A nanobody against a bacterial acylphosphatase

The starting design is a 114-residue nanobody that rests its CDR loops against a largely helical face of a bacterial acylphosphatase. All structures here are modeled, and every effect on binding is a computed estimate that has not been tested by experiment.

Target sequence: MAKTAFKGYLSGLVQGVGMRYSVSQVAKEIGVSGGYVRNLRDGRVEVYIEGDEERVEELKRILESNEVGTGQIEEVEGEWLEPQENLTEFEIRK

Starting nanobody: QVQLVETGGGLVQPGGSLRLSCTASGFTVEDKIMTWYRQAPGKQRELVAVIFRVGGLTNYTDSVRGRFTISRDNTKNMVYLQMNSLKPEDTAVYYCNVFRGDSWGQGTQVTVSS

In silico complex, binder last:
């Protein structure tokens, strides 16, 4: 399977609502190779996802459709990348 | 109204097989990410398998990978869990649900014992 990465920025009701934890659980359930999620000072949540293209696309789509199960994601902005970090886990970063 | 009915559980010897069925009403399984969970006595409910909407993409918890297969029949609006090479550790009540769903069925008991 081709490997890819996606770095996205979540806007909406996304901080203080358990979003980082919920995204990390979804990422594990989908089976992406790794990534991270962290709060930004501007009120957005940054997410970085590495893995098989189909699985990364599925996580991206779950974010875009607001299917994480907590908060309210109103917009996802981001870009596709070559894998940069070779992460083997999905981490919550501060 | 979302309803989920799990069937197909039973008592089986180690190494045996069972096929669980999940009948869904109130929504179309083809349009949803569908999951199987299990809960053993005294343990937290854990994800067993997931089937995604696109391409039949699936994932499994490590302890069942290679032994269990999730599938669906969109014409019958059903989801299945084929369980092969069963072990005593697979003993649990099994539940299906929509991904992040909050409507639970009664589950179906699977007991693996000699």
């Amino acid at each position: 399977m081709a490997k890819t990465a996606f770095k996205g920025y979540l806007s909406g009701l996304v901080q203080g609502v358990g979003m980082r934890y919920s995204v990390s659980q979804v990422a594990k359930e989908i089976g992406v190779s790794g990534g991270y999620v962290r709060n930004l000072r501007d009120g957005r949540v940054e997410v970085y996802i590495e893995g098989d293209e189909e699985r990364v696309e599925e996580l991206k789509r779950i974010l875009e459709s607001n299917e994480v199960g907590t908060g309210q994601i109103e917009e996802v902005e981001g870009e596709w990348l070559e894998p940069q970090e070779n992460l083997t886990e999905f981490e919550i970063r501060k | 109204q979302v309803q989920l009915v799990e069937t197909g559980g039973g008592l089986v010897q180690p190494g045996g097989s069972l096929r669980l069925s999940c009948t869904a009403s109130g929504f179309t399984v083809e349009d949803k990410i569908m999951t199987w969970y299990r809960q053993a006595p005294g343990k937290q409910r854990e994800l067993v398998a997931v089937i995604f909407r696109v391409g039949g993409l699936t994932n499994y918890t490590d302890s069942v990978r290679g032994r269990f297969t999730i599938s669906r029949d969109n014409t019958k609006n059903m989801v299945y869990l084929q369980m092969n090479s069963l072990k005593p550790e697979d003993t649990a009540v099994y539940y299906c649900n929509v991904f992040r769903g909050d409507s639970w069925g009664q589950g179906t008991q699977v007991t693996v014992s000699s």

Numbering runs sequentially along each chain and follows no antibody scheme. In CDR1, binder I33 lies against target I62. In CDR2, F52 touches target I30 and E58, R53 forms salt bridges with target E58 and E67, and L57 rests on target E54 and R55. Binder T58 makes a backbone hydrogen bond to target R55, and binder N59 bonds to the backbone of target E29. In CDR3, F99 covers target V26, while R100 pairs with target E29 and bonds to the backbone of target V68. Each step makes one edit to the parent sequence, meaning the best design so far.

The first step is F99L, at the CDR3 phenylalanine that covers target V26. It comes out far behind in the prediction, and F99 stays. The variant has no reliable pose, so its contacts cannot be read. Leucine is hydrophobic but smaller and lacks a flat ring, which suggests that hydrophobicity alone is not enough here.

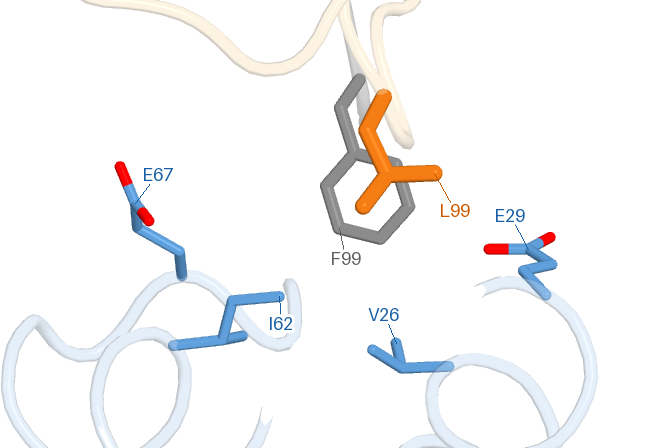
F99L near target V26, E29 and I62, with the old side chain in gray, the new one in orange and target residues in blue. Each close-up shows one of several predicted models, with close polar atoms joined by dashes; some don't hold up in repeat predictions, and the text doesn't count them.

Next comes N59K, replacing the asparagine that bonds to the backbone of target E29 and touches target I30. The prediction puts it far behind the parent sequence, and it is dropped. The model cannot place this nanobody with confidence. Lysine might seem suited to an acidic surface, but its long, flexible chain probably cannot reproduce a short amide's bond to the backbone.

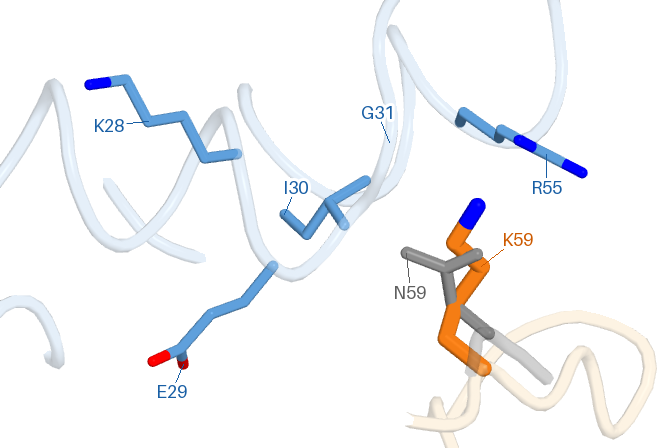
N59K beside target K28, E29 and I30.

R53G changes the arginine that bridges to target E58 and E67. This edit comes out far behind, so the arginine remains. No dependable complex emerges. Glycine has no side chain with which to form either salt bridge, and it may also loosen CDR2.

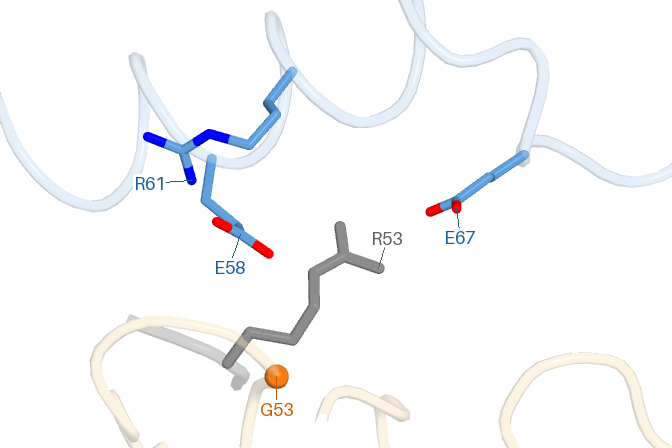
R53G with target E58, R61 and E67.

With L57W, tryptophan replaces the leucine resting on target E54 and R55. The variant falls far behind in the prediction and is set aside. Its binding geometry is uncertain, but a plausible reading is that the large, rigid indole does not fit where CDR2 approaches this helix.

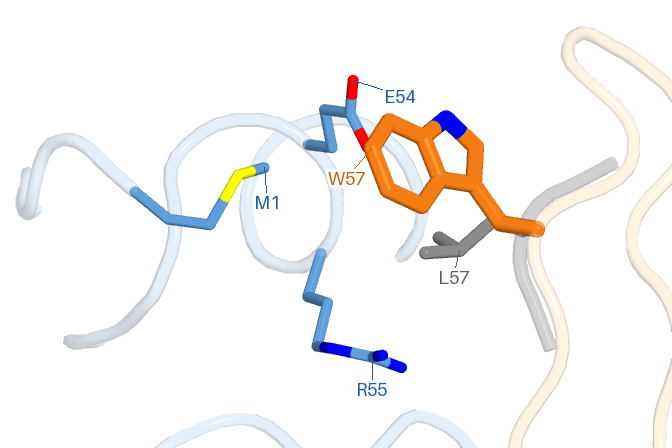
L57W laid onto the earlier design's pose, near target E54 and R55.

F99S returns to the ring over target V26. Serine comes out far behind, leaving the parent sequence unchanged. As with leucine, there is no trustworthy pose. A hydrophobic and a polar replacement have now both fared poorly, which points toward a need for the ring's size or shape.

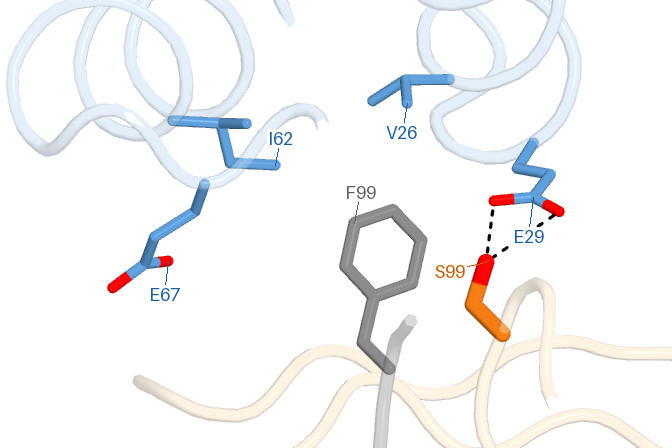
F99S among target V26, E29, I62 and E67.

The next step, F52S, replaces the CDR2 ring that touches target I30 and E58. It comes out about level in the prediction and is not adopted. Serine only grazes target E58, while binder N59 gains a hydrogen bond to the backbone of target K28. Either that bond offsets the lost packing, or phenylalanine contributes little here to begin with.

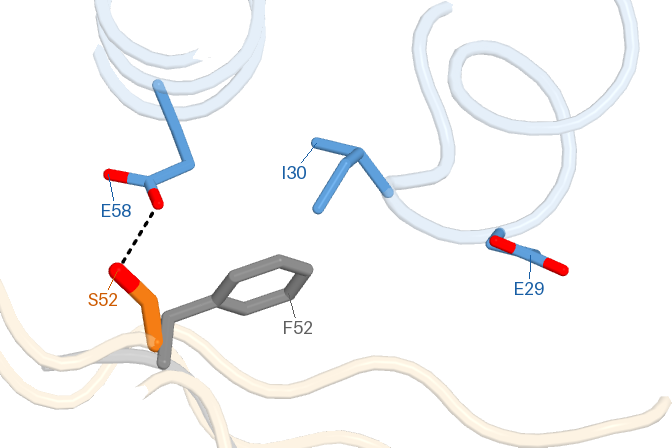
F52S near target E29, I30 and E58.

N59S puts serine in place of the amide that bonds to the backbone of target E29 and lies against target I30. The variant comes out behind, and N59 is retained. The pose is too uncertain to interpret. Serine can form hydrogen bonds but is shorter than asparagine, so together with lysine it suggests that reach and geometry matter at this position.

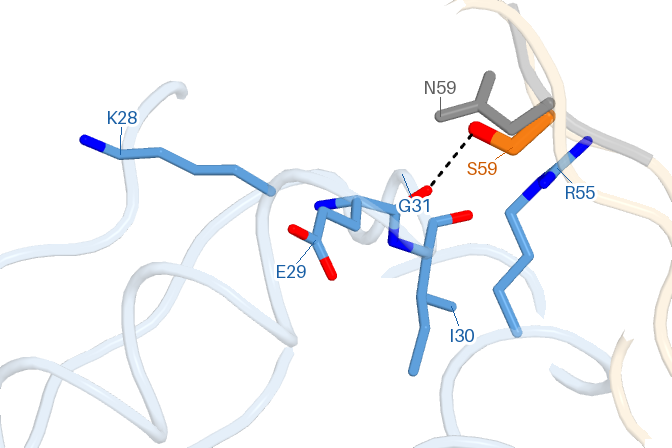
N59S beside target K28, E29 and I30.

F99W exchanges the phenylalanine on target V26 for tryptophan. In the prediction the two designs are roughly even, and the parent sequence keeps F99. Tryptophan contacts target V26 and I62 and hydrogen bonds to target E29, while binder L57 loses its contact with target E54. Of the replacements tried here, only the aromatic one holds level, so a ring seems to be what counts. The added contacts bring no net gain.

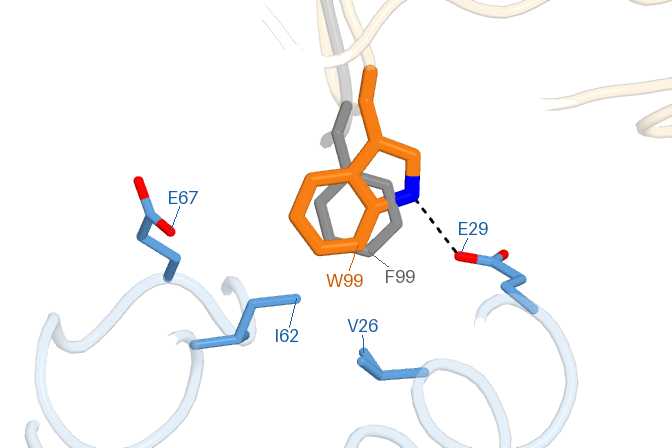
F99W with target V26, E29 and I62.

R53E reverses the charge of the arginine paired with target E58 and E67. It lands far behind in the prediction and is discarded. The model finds no convincing placement. The likely cause is electrostatic, since a carboxylate would face two target carboxylates where there had been attraction.

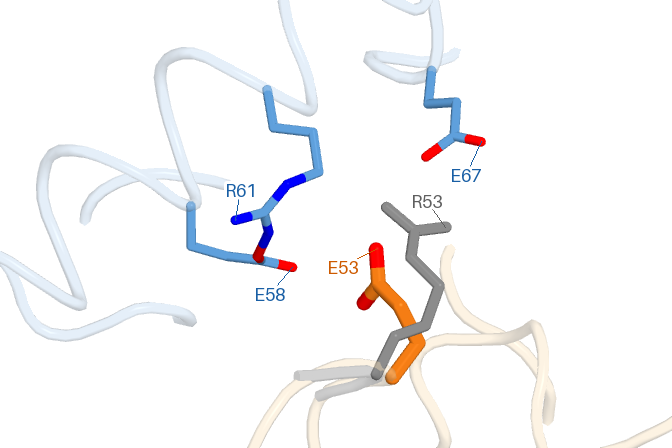
R53E near target E58, R61 and E67.

In F52L, leucine replaces the phenylalanine against target I30 and E58. This edit comes out ahead in the prediction and becomes part of the parent sequence. Leucine keeps both contacts, and its neighbors gain packing: binder I33 and R53 against target E58, and binder V54 against target E54. A smaller hydrophobic side chain may let the surrounding residues settle closer to the helix while preserving the contact with target I30 that serine gives up.

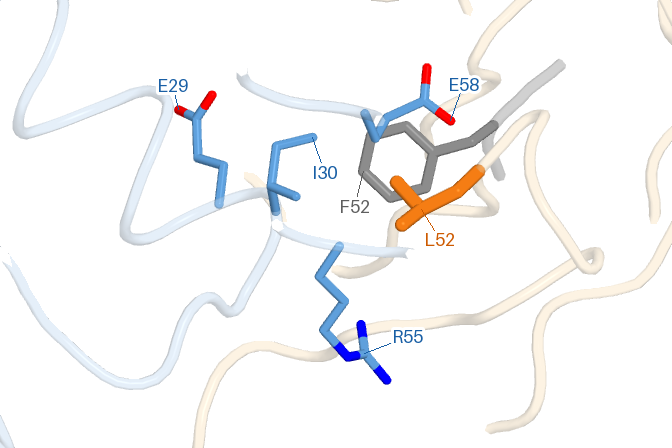
F52L among target I30, R55 and E58.

R53E is now tried with L52 in place. Here the arginine has its salt bridges to target E58 and E67, along with packing and a backbone hydrogen bond to that same E58. Once again glutamate comes out far behind, and R53 stays. No reliable pose results, and the extra packing nearby apparently cannot make up for the charge reversal.

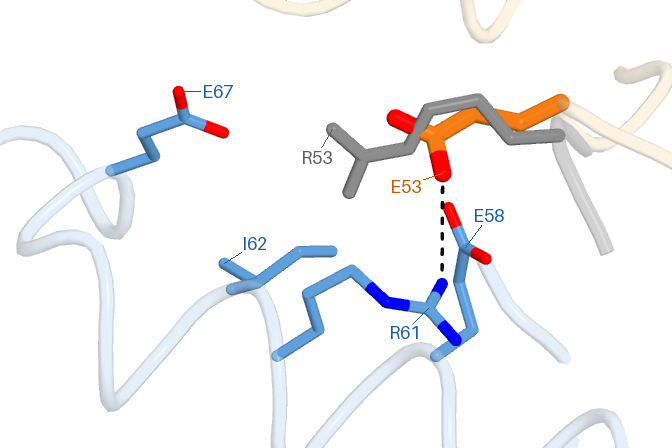
R53E with target E58, R61, I62 and E67.

R100Y edits the CDR3 arginine that forms a salt bridge with target E29. The prediction has it about level with the parent sequence, which keeps R100. Tyrosine lies against target V26, E29 and V68 and hydrogen bonds to the glutamate, while binder F99 gains contact with target I30. Packing plus a neutral hydrogen bond seems able to stand in for the ion pair.

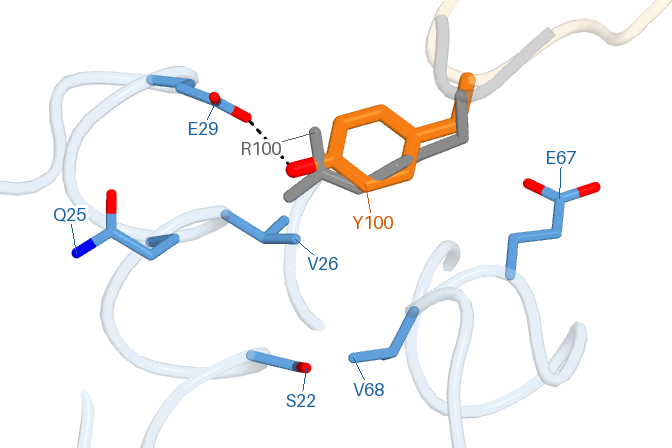
R100Y near target V26, E29 and V68.

L57P puts proline in place of the leucine on target E54 and R55. The variant comes out ahead, so the parent sequence now carries F52L+L57P. Proline touches the same two target residues, while binder V54 loses its packing against target E54 and its backbone hydrogen bond to target E58. These contacts do not explain the gain. Proline restricts the backbone and may hold CDR2 in a suitable shape, and its compact ring may fit where tryptophan could not.

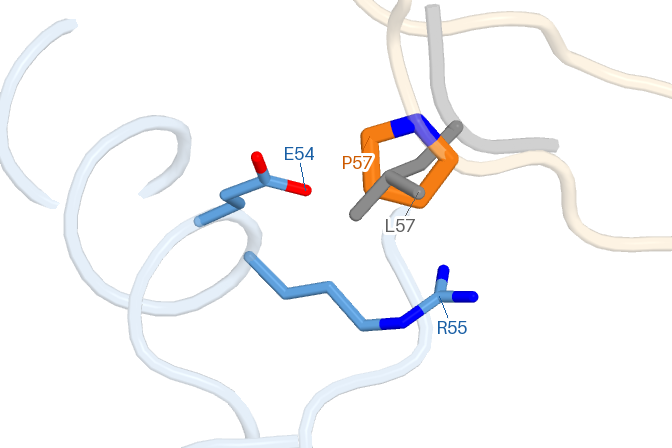
L57P beside target E54 and R55.

L52I swaps the leucine, which now touches target I30, R55 and E58, for its isomer. Isoleucine comes out behind in the prediction, and L52 is kept. It reaches the same three target residues, so the contacts offer no explanation. Branching next to the backbone may make the fit or the local conformation less comfortable.

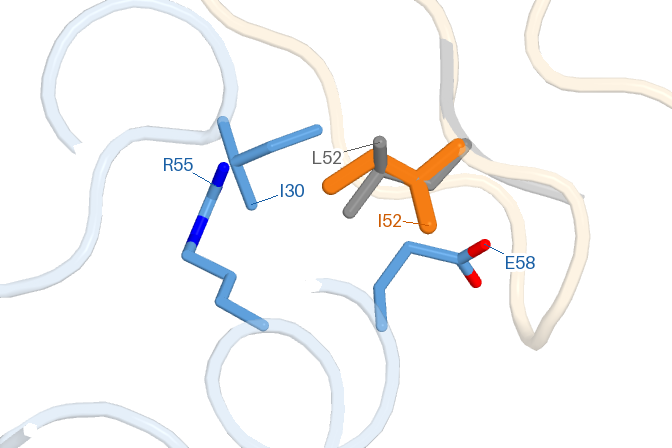
L52I with target I30, R55 and E58.

R100T places threonine where arginine pairs with target E29. It comes out far behind and is not carried forward. Threonine loses that glutamate and only brushes target E67. Binder F99 also loses a contact with target I62, although binder V54 regains one with target E54. Arginine and tyrosine both reach target E29, so threonine is probably too short.

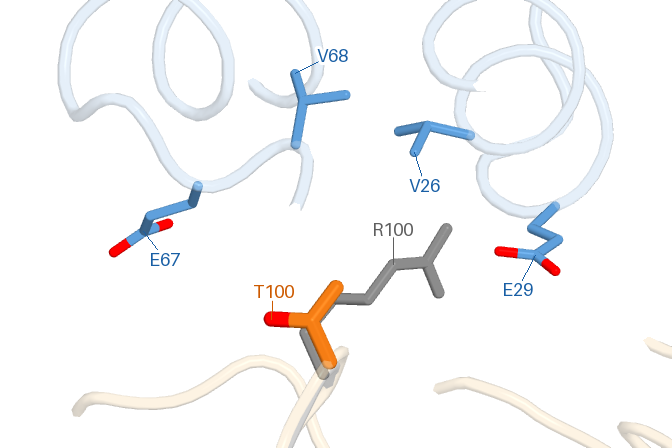
R100T near target V26, E29, E67 and V68.

R53I replaces an arginine that bridges to target E58 and E67, has packing and a backbone hydrogen bond with the first of these, and sits near the like charge of target R61. The prediction places isoleucine behind, and the parent sequence is unchanged. Only the backbone hydrogen bond survives. The salt bridges and packing appear to be worth more than relief from any repulsion. The setback is milder than with glycine or glutamate, perhaps because isoleucine adds neither flexibility nor negative charge, though those edits were made in different parent sequences.

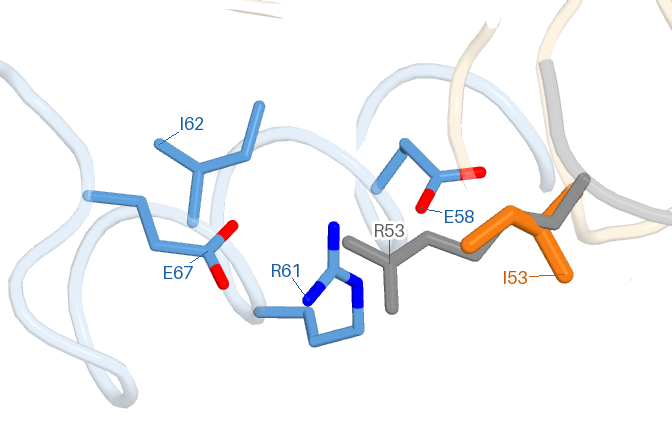
R53I among target E58, R61 and E67.

L52N substitutes asparagine for the leucine against target I30, R55 and E58. It falls far behind in the prediction, so leucine stays. The variant cannot be placed reliably. An amide of about leucine's size may be pressed against the nonpolar target I30 without a bonding partner, a cost that the smaller serine could avoid by hardly reaching the target.

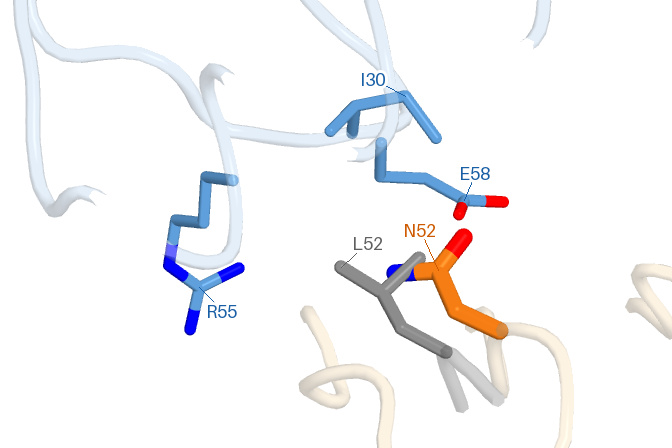
L52N beside target I30, R55 and E58.

The best design overall is F52L+L57P, which comes out far ahead of the starting design in the prediction and has a confidently modeled interface.

Final nanobody: QVQLVETGGGLVQPGGSLRLSCTASGFTVEDKIMTWYRQAPGKQRELVAVILRVGGPTNYTDSVRGRFTISRDNTKNMVYLQMNSLKPEDTAVYYCNVFRGDSWGQGTQVTVSS

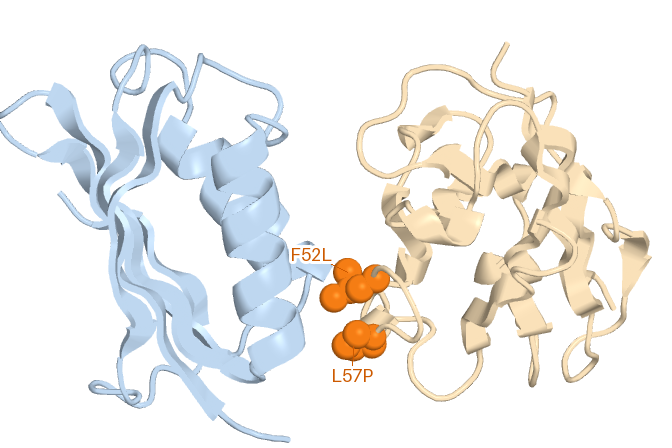
The whole final complex, with the target in pale blue, the binder in pale orange and the side chains from F52L+L57P as orange spheres.

The predictions favor a binder that covers the hydrophobic target residues V26, I30 and I62 while engaging the nearby target glutamates E29, E58 and E67. In CDR2, they favor leucine at 52, arginine at 53 to bridge target E58 and E67, and compact proline at 57 against target E54 and R55. Asparagine is preferred at 59, where in the final model it bonds to the backbone of target K28 and E29. In CDR3, position 99 calls for an aromatic ring, either phenylalanine or tryptophan, and position 100 for a side chain long enough to bond with target E29, either arginine or tyrosine. Binder I33, T58 and framework L47 also contact the target, but their preferences are untested.

The predictions weigh most heavily against negative charge or glycine at binder position 53, asparagine at 52, tryptophan's bulk at 57, lysine at 59, smaller nonaromatic residues at 99 and short threonine at 100. Isoleucine at 52 or 53 and serine at 59 are also disfavored, though less strongly. Overall, they favor keeping the charged, polar and aromatic anchors and refining the shape of the CDR2 side chains that pack beside them.